# Reshaping a nanobody against a DnaA-like domain

The target is a chromosomal replication initiator DnaA C-terminal domain-containing protein from a marine sediment metagenome.

Target sequence: MVSKVISNKMQNKLPKNIKNILRKVKELVGDIETNKHLKHLLVYLLIKEGYKIKDIATSLNLTRQGVFGISKKIHKNLVTDHLYRIWLNYIKINLFP

Starting nanobody: QVQLAESGGGLVQAGGSLRLSCAASGRTSGIKTMGWFRQAPGKERDFVAGILVLGSWTYYADSVKGRFTITRDNYKNTLYLQMDSLKPEDTAVYYCKGLAYNSDEDEYYSVWGQGTLVTVSS

The two are predicted to dock like this:
């Protein structure tokens, strides 16, 4: 029980960790305030890293429905487009070493 | 939108070299990645090599690694594929592909060139 709960908590990142990720994104690829597609890519990556939809929505000033919709759209592109996978993987590797 | 035009295909003997070009035009500022794919007779279109427009990160299919080199001239908006040590199994129609972002539609889209034939004879 305790070890399983601790493991899950270690995988679920806190909202302030999202702020650090936002800073890294700006340094790496650009400002999500001026680049909507970077914001959408970041939403998807945060979900895959185990962040809660609620925390992502709060941190990025989105609705929970918006977060879910963005994730679904990005996932569709990822499954169908090898070049899209390359783009996302580059961002992922640099944000979540 | 973005338009892609391949050139440089032809007939070459095994062991030889060939360089393909893919000129990008139109709304090229939205392009995020570009790559080469190939389709041999009776086969599906397979990934060959890809490159990030933002940086110099390159990716290769195992079958071409060490023999093919993908590069991009950001100044000319042109993608290249240098193919060395060519084998008959490299015979295919080679396609250039781009992944681009359309800010008006807030969507990503793919665009393909029309293809250029590479024939490698033994």
């Amino acid at each position: 029980m305790v070890s399983k709960v601790i493991s899950n908590k270690m995988q679920n990142k806190l909202p302030k960790n999202i702020k650090n990720i936002l800073r890294k994104v700006k340094e790496l690829v650009g400002d999500i305030e001026t680049n909507k597609h970077l914001k959408h890519l970041l939403v998807y990556l945060l979900i895959k890293e185990g962040y809660k939809i609620k925390d992502i929505a709060t941190s990025l000033n989105l609705t929970r429905q918006g977060v879910f919709g963005i994730s679904k759209k990005i996932h569709k592109n990822l499954v169908t487009d090898h070049l899209y996978r390359i783009w996302l993987n580059y961002i992922k590797i640099n944000l979540f070493p | 939108q973005v338009q892609l035009a391949e050139s440089g295909g032809g007939l070459v003997q095994a062991g030889g070299s060939l360089r393909l070009s893919c000129a990008a035009s139109g709304r090229t500022s939205g392009i995020k990645t570009m790559g080469w794919f190939r389709q041999a007779p009776g086969k599906e279109r397979d990934f060959v090599a890809g490159i990030l427009v933002l940086g110099s990160w390159t990716y290769y299919a195992d079958s071409v690694k060490g023999r093919f080199t993908i590069t991009r001239d950001n100044y000319k908006n042109t993608l290249y594929l240098q193919m060395d040590s060519l084998k008959p199994e490299d015979t295919a129609v080679y396609y250039c592909k781009g992944l681009a972002y359309n800010s008006d539609e807030d969507e990503y889209y793919s665009v393909w060139g029309q293809g250029t034939l590479v024939t490698v004879s033994s």

Residues are numbered sequentially along each chain, not by an antibody scheme. All structures and binding effects here are computed, and none has been tested experimentally.

The starting nanobody sits on a target helix bearing H82, L83, Y84, I86, W87 and Y90. All three binding loops (CDR1, CDR2 and CDR3) meet this largely hydrophobic surface, as do framework residues F37 and F47. CDR3 also reaches target K36 and H37, and its K97 and E107 form salt bridges with target D81 and K73, respectively.

Each nanobody mutant is made from, and compared with, the best design so far.

## 1. S103Y/D106P

Problem: What happens when S103Y/D106P puts an aromatic ring and a proline into CDR3?

Solution: The modelled interface improves, and both mutations stay. S103 has no consistent partner, whereas tyrosine grazes target T34. Proline trades the aspartate's packing against target K36 for light contact with K36 and H37, and binder L99 gains target W87. Proline may steady the loop, but the two contributions cannot be separated here.

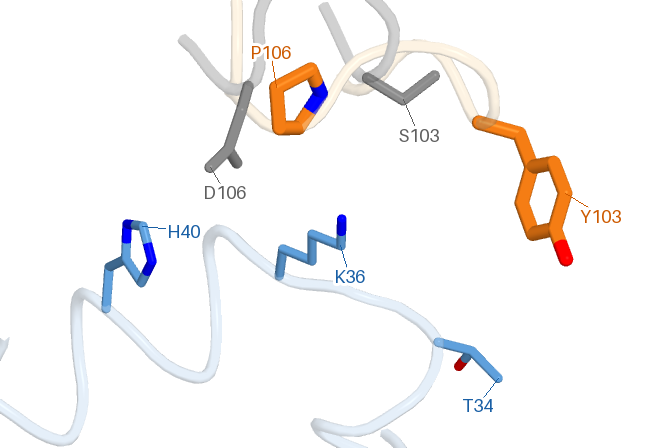
S103Y/D106P, with old side chains in gray, new ones in orange and target T34, K36 and H40 in blue. Here and below, any dashes link polar atoms that lie close in one sampled model; only those that persist from model to model count as bonds in the text.

## 2. L52V

Problem: How does L52V, which shortens a hydrophobic CDR2 side chain, fare?

Solution: The predicted effect is positive, so valine is kept. Both side chains rest against target W87 and Y90, and binder T33 loses its contact with target I86. These contacts do not explain the gain.

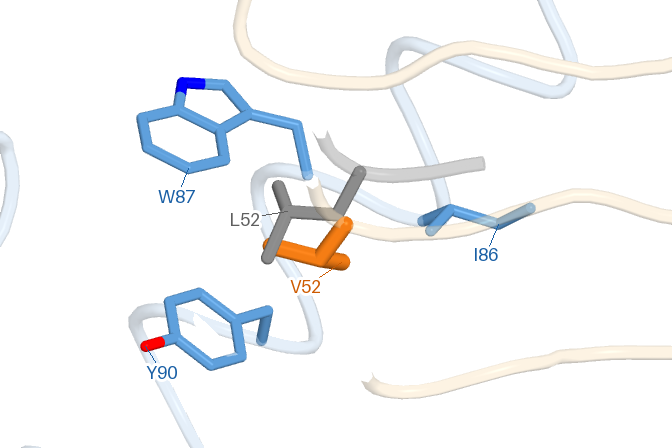
L52V beside target I86, W87 and Y90.

## 3. G35Y

Problem: What does G35Y do by adding a ring at the end of CDR1?

Solution: It is predicted to weaken binding greatly. Glycine only brushes target L83, and with tyrosine the nanobody cannot be placed reliably. There is probably no room for the ring.

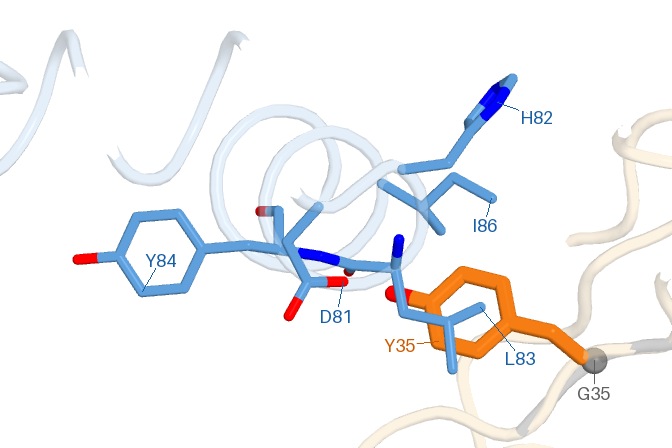
G35Y overlaid on the earlier pose, with target D81, H82, L83, Y84 and I86.

## 4. T33L

Problem: How does CDR1 respond to the larger, greasier side chain of T33L?

Solution: The modelled interface deteriorates sharply. Threonine hydrogen-bonds to the backbone of target L83 and nestles against L83 and W87. Leucine yields no dependable pose. It lacks the hydroxyl, and its extra length may crowd the helix.

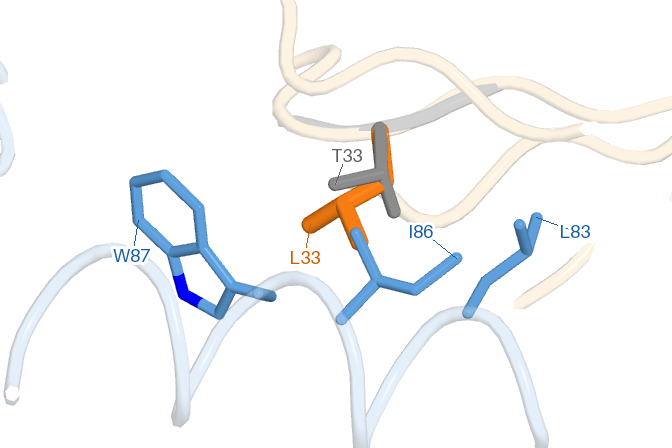
T33L overlaid on the earlier pose, near target L83, I86 and W87.

## 5. S29D/K97R

Problem: What comes of S29D/K97R, an added acid in CDR1 and an exchange of bases in CDR3?

Solution: Predicted binding is about the same, and neither mutation is kept. Position 29 has no lasting target contact either way. Arginine, positive like lysine, preserves the salt bridge to target D81 and the packing against L83. Binder Y103 gains target N35, while other contacts go, including binder S110's hydrogen bond to target D81.

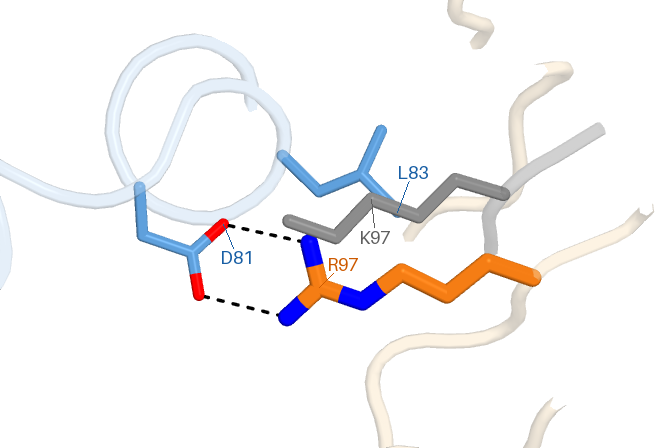
K97R with target D81 and L83.

## 6. G35R

Problem: What if G35R gives the end of CDR1 a flexible, charged side chain?

Solution: The predicted effect is strongly negative. Glycine's faint contact with target L83 gives way to a complex with no trustworthy arrangement. Arginine and tyrosine differ chemically, so bulk is the likely shared problem.

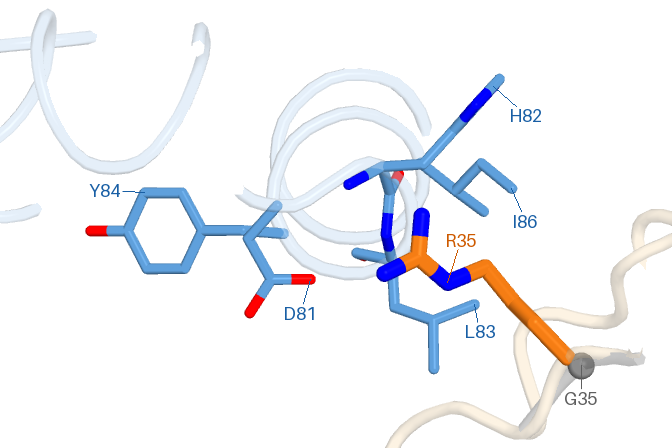
G35R superimposed on the earlier pose, with target D81, H82, L83, Y84 and I86.

## 7. K97V/P106D

Problem: How does K97V/P106D, removing a positive charge from CDR3 and restoring an acid, affect the design?

Solution: The pair is predicted to weaken binding substantially. Valine still meets target L83 but cannot form the salt bridge to D81. Aspartate replaces proline's backbone hydrogen bond to target H37 with a backbone hydrogen bond and salt bridge to K73. The nanobody shifts, and its T33 loses the hydrogen bond to target L83. Losing the D81 anchor is a plausible cause, though neither mutation is isolated.

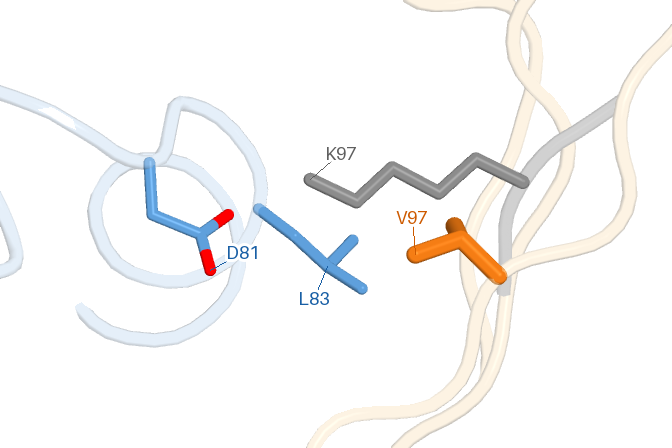
K97V with target D81 and L83.

## 8. K32I/T33Y

Problem: What follows when K32I/T33Y changes two CDR1 neighbours?

Solution: The modelled interface deteriorates severely. Beforehand, K32 and T33 hydrogen-bond to the target backbone at V29 and L83, respectively, and both lean on W87. Afterwards, no reliable pose emerges. Crowding at position 33 would agree with T33L, but K32I may contribute.

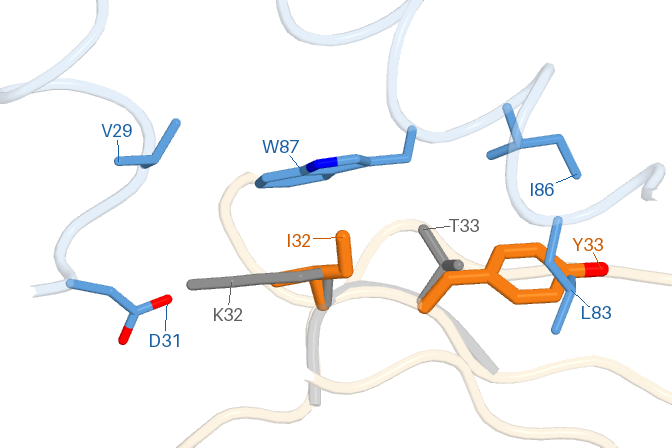
K32I/T33Y overlaid on the earlier pose, with target V29, D31, L83, I86 and W87.

## 9. Y108T

Problem: What is the effect of Y108T, which swaps a CDR3 ring for a small polar group?

Solution: It is predicted to strengthen binding and is carried forward. In the best design so far, tyrosine hydrogen-bonds to target E33 and W87 and lies against L41, Y84 and W87. Threonine keeps only Y84. However, binder Y101, Y103 and P106 gain packing against target W87, N35 and H40, respectively. Removing the ring may let the rest of the loop settle.

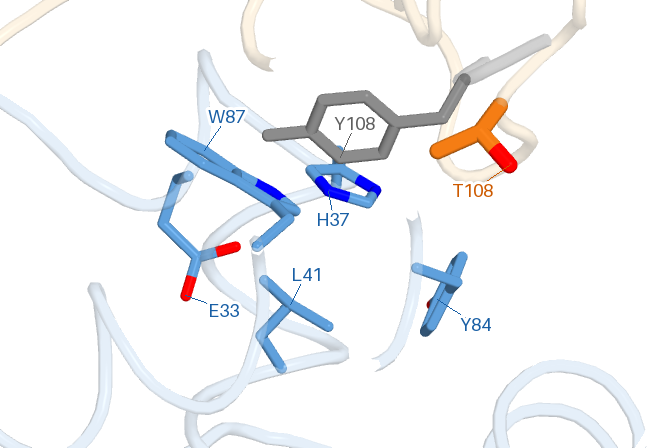
Y108T among target E33, H37, L41, Y84 and W87.

## 10. Y101F

Problem: Does removing one CDR3 hydroxyl through Y101F matter?

Solution: The predicted effect is negative. The ring stays against target H37 and W87, but the hydrogen bond to N35 disappears. Binder T33 also loses its bond to the target L83 backbone. The hydroxyl seems to help position the nanobody.

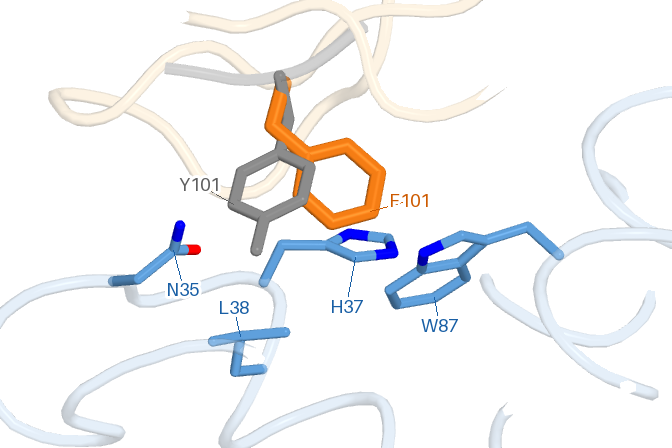
Y101F beside target N35, H37, L38 and W87.

## 11. G55S

Problem: What does G55S do by adding a small side chain to CDR2?

Solution: Predicted binding is essentially unchanged, so glycine remains. Serine lies against target Y90, which glycine merely skims, but the closer contact brings no clear advantage.

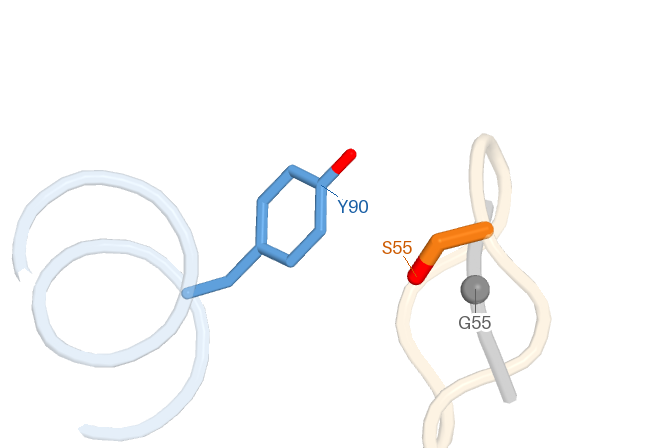
G55S next to target Y90.

## 12. G35N/Y103F

Problem: How does G35N/Y103F fare, adding an amide to CDR1 and removing a hydroxyl from CDR3?

Solution: The modelled interface deteriorates greatly. G35 lies near target L83 and Y103 rests on target N35, but the mutant has no credible placement. The other substitutions for this glycine make G35N the likelier cause.

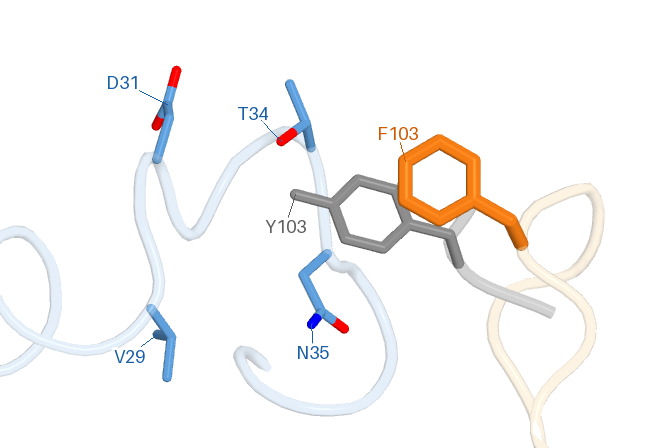
Y103F overlaid on the earlier pose, with target V29, D31, T34 and N35.

## 13. Y103F

Problem: What does Y103F do alone?

Solution: It is predicted to weaken binding. Tyrosine's packing against target N35 becomes glancing contact with T34, N35 and K36, suggesting that the hydroxyl suits this polar stretch. The loss is smaller than with G35N/Y103F, which further implicates G35N.

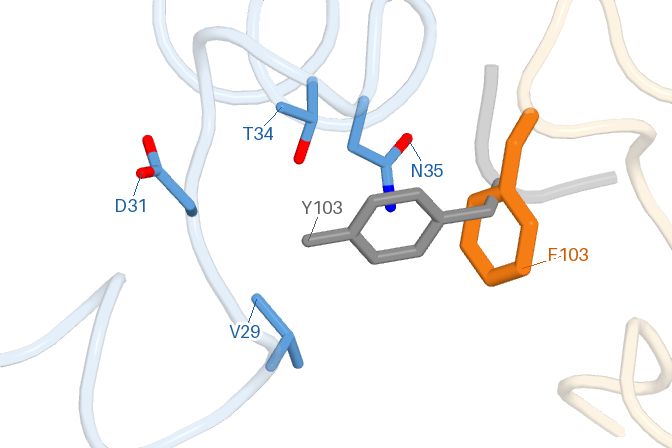
Y103F near target V29, D31, T34 and N35.

## 14. Y101F/E105R

Problem: What happens when Y101F/E105R pairs hydroxyl removal with a CDR3 charge reversal?

Solution: The modelled interface deteriorates. Position 105 only grazes target K36 and H37 with either charge. F101 again lacks the hydrogen bond to target N35, and binder Y103 loses its packing there too. The reversal offers no evident rescue.

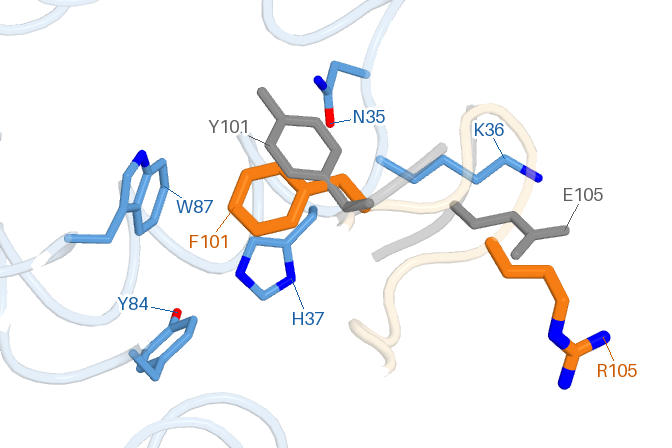
Y101F/E105R with target N35, K36, H37, Y84 and W87.

## 15. G30R/G55S/W57T

Problem: What results from G30R/G55S/W57T, which adds a charge to CDR1 and remodels CDR2?

Solution: The predicted effect is positive, and all three are kept. Position 30 has no regular partner before or after. S55 settles against target Y90, while T57 gives up tryptophan's contact with target I93. Since G55S alone is neutral, the gain presumably involves one or both of the other mutations, but the contacts do not show how.

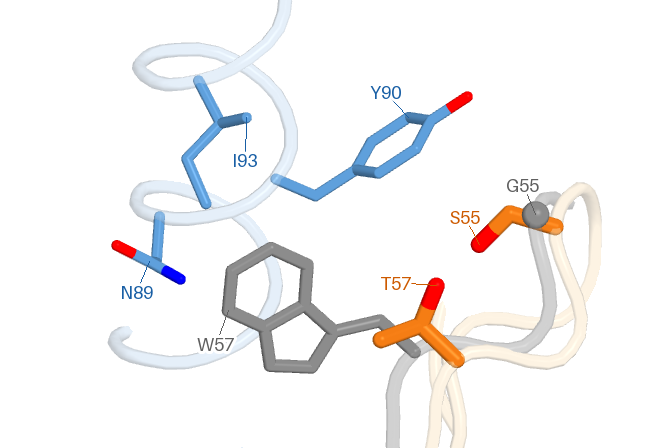
G55S and W57T with target N89, Y90 and I93.

## 16. T33V/Y101F/N102D

Problem: How does T33V/Y101F/N102D fare, altering polarity in CDR1 and CDR3 with little change in shape?

Solution: Predicted binding stays roughly level, and the mutant is not adopted. Valine loses the hydrogen bond to the target L83 backbone but fits against L83, I86 and W87, hinting that size matters most here. F101 loses its bond to target N35, while D102 newly brushes H37. Binder Y103 gains a backbone hydrogen bond with target H37, and binder V52 gains target W87. These additions may offset the losses.

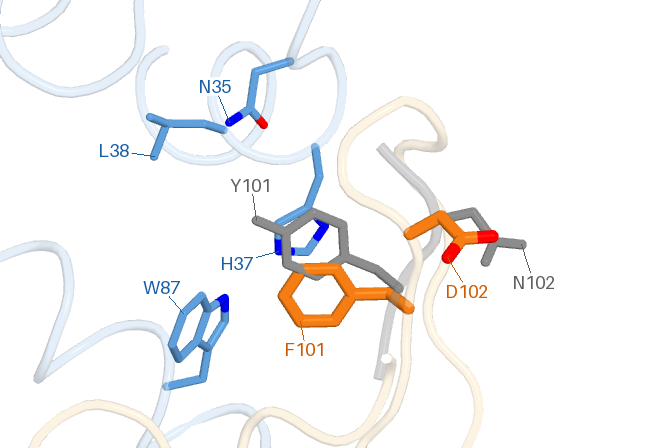
Y101F and N102D near target N35, H37, L38 and W87.

## 17. Y101F

Problem: What does Y101F do by itself now that G30R/G55S/W57T is in place?

Solution: Once more, it is predicted to weaken binding. Phenylalanine keeps target H37 and W87 but loses both the hydrogen bond and the packing at N35. This suggests that T33V, N102D or both compensate in the previous mutant.

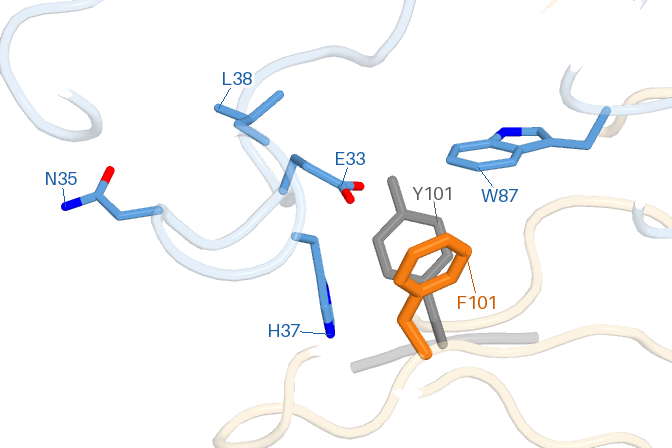
Y101F with target E33, N35, H37, L38 and W87.

## What this target wants

The best design overall carries G30R/L52V/G55S/W57T/S103Y/D106P/Y108T. It is predicted to bind far better than the start, with moderate confidence in the modelled interface.

Final sequence: QVQLAESGGGLVQAGGSLRLSCAASGRTSRIKTMGWFRQAPGKERDFVAGIVVLSSTTYYADSVKGRFTITRDNYKNTLYLQMDSLKPEDTAVYYCKGLAYNYDEPETYSVWGQGTLVTVSS

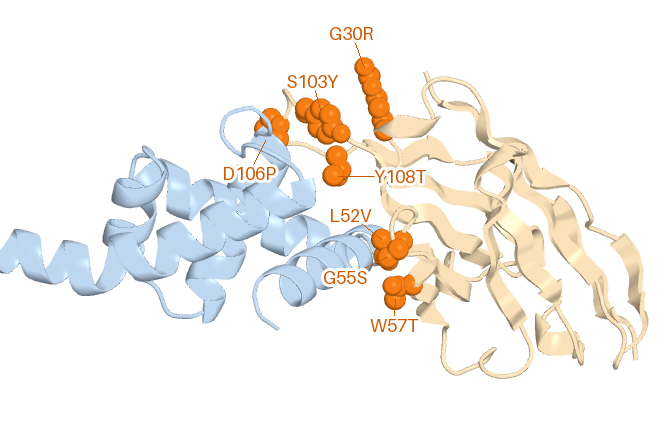
The whole final complex, with the target in pale blue, the nanobody in pale orange and the mutated side chains as orange spheres.

The predictions favor hydrophobic cover for the target helix from H82 to Y90, supplied by binder F37, F47, V52, Y59 and L99. Close to target L83, they favor glycine at binder position 35 and a compact residue at 33: threonine, or possibly valine. A positive side chain at binder position 97 complements target D81, and binder E107 pairs with target K73.

Around target N35 to H40, the models prefer tyrosines at binder positions 101 and 103, with P106 alongside. Smaller residues do better at binder positions 52 and 108, even though threonine at 108 gives up contacts of its own.

The predictions argue against any side chain at binder position 35, bulk at 33 and uncompensated loss of the hydroxyl at 101 or 103. Removing the charge at 97 together with the proline at 106 is also best avoided.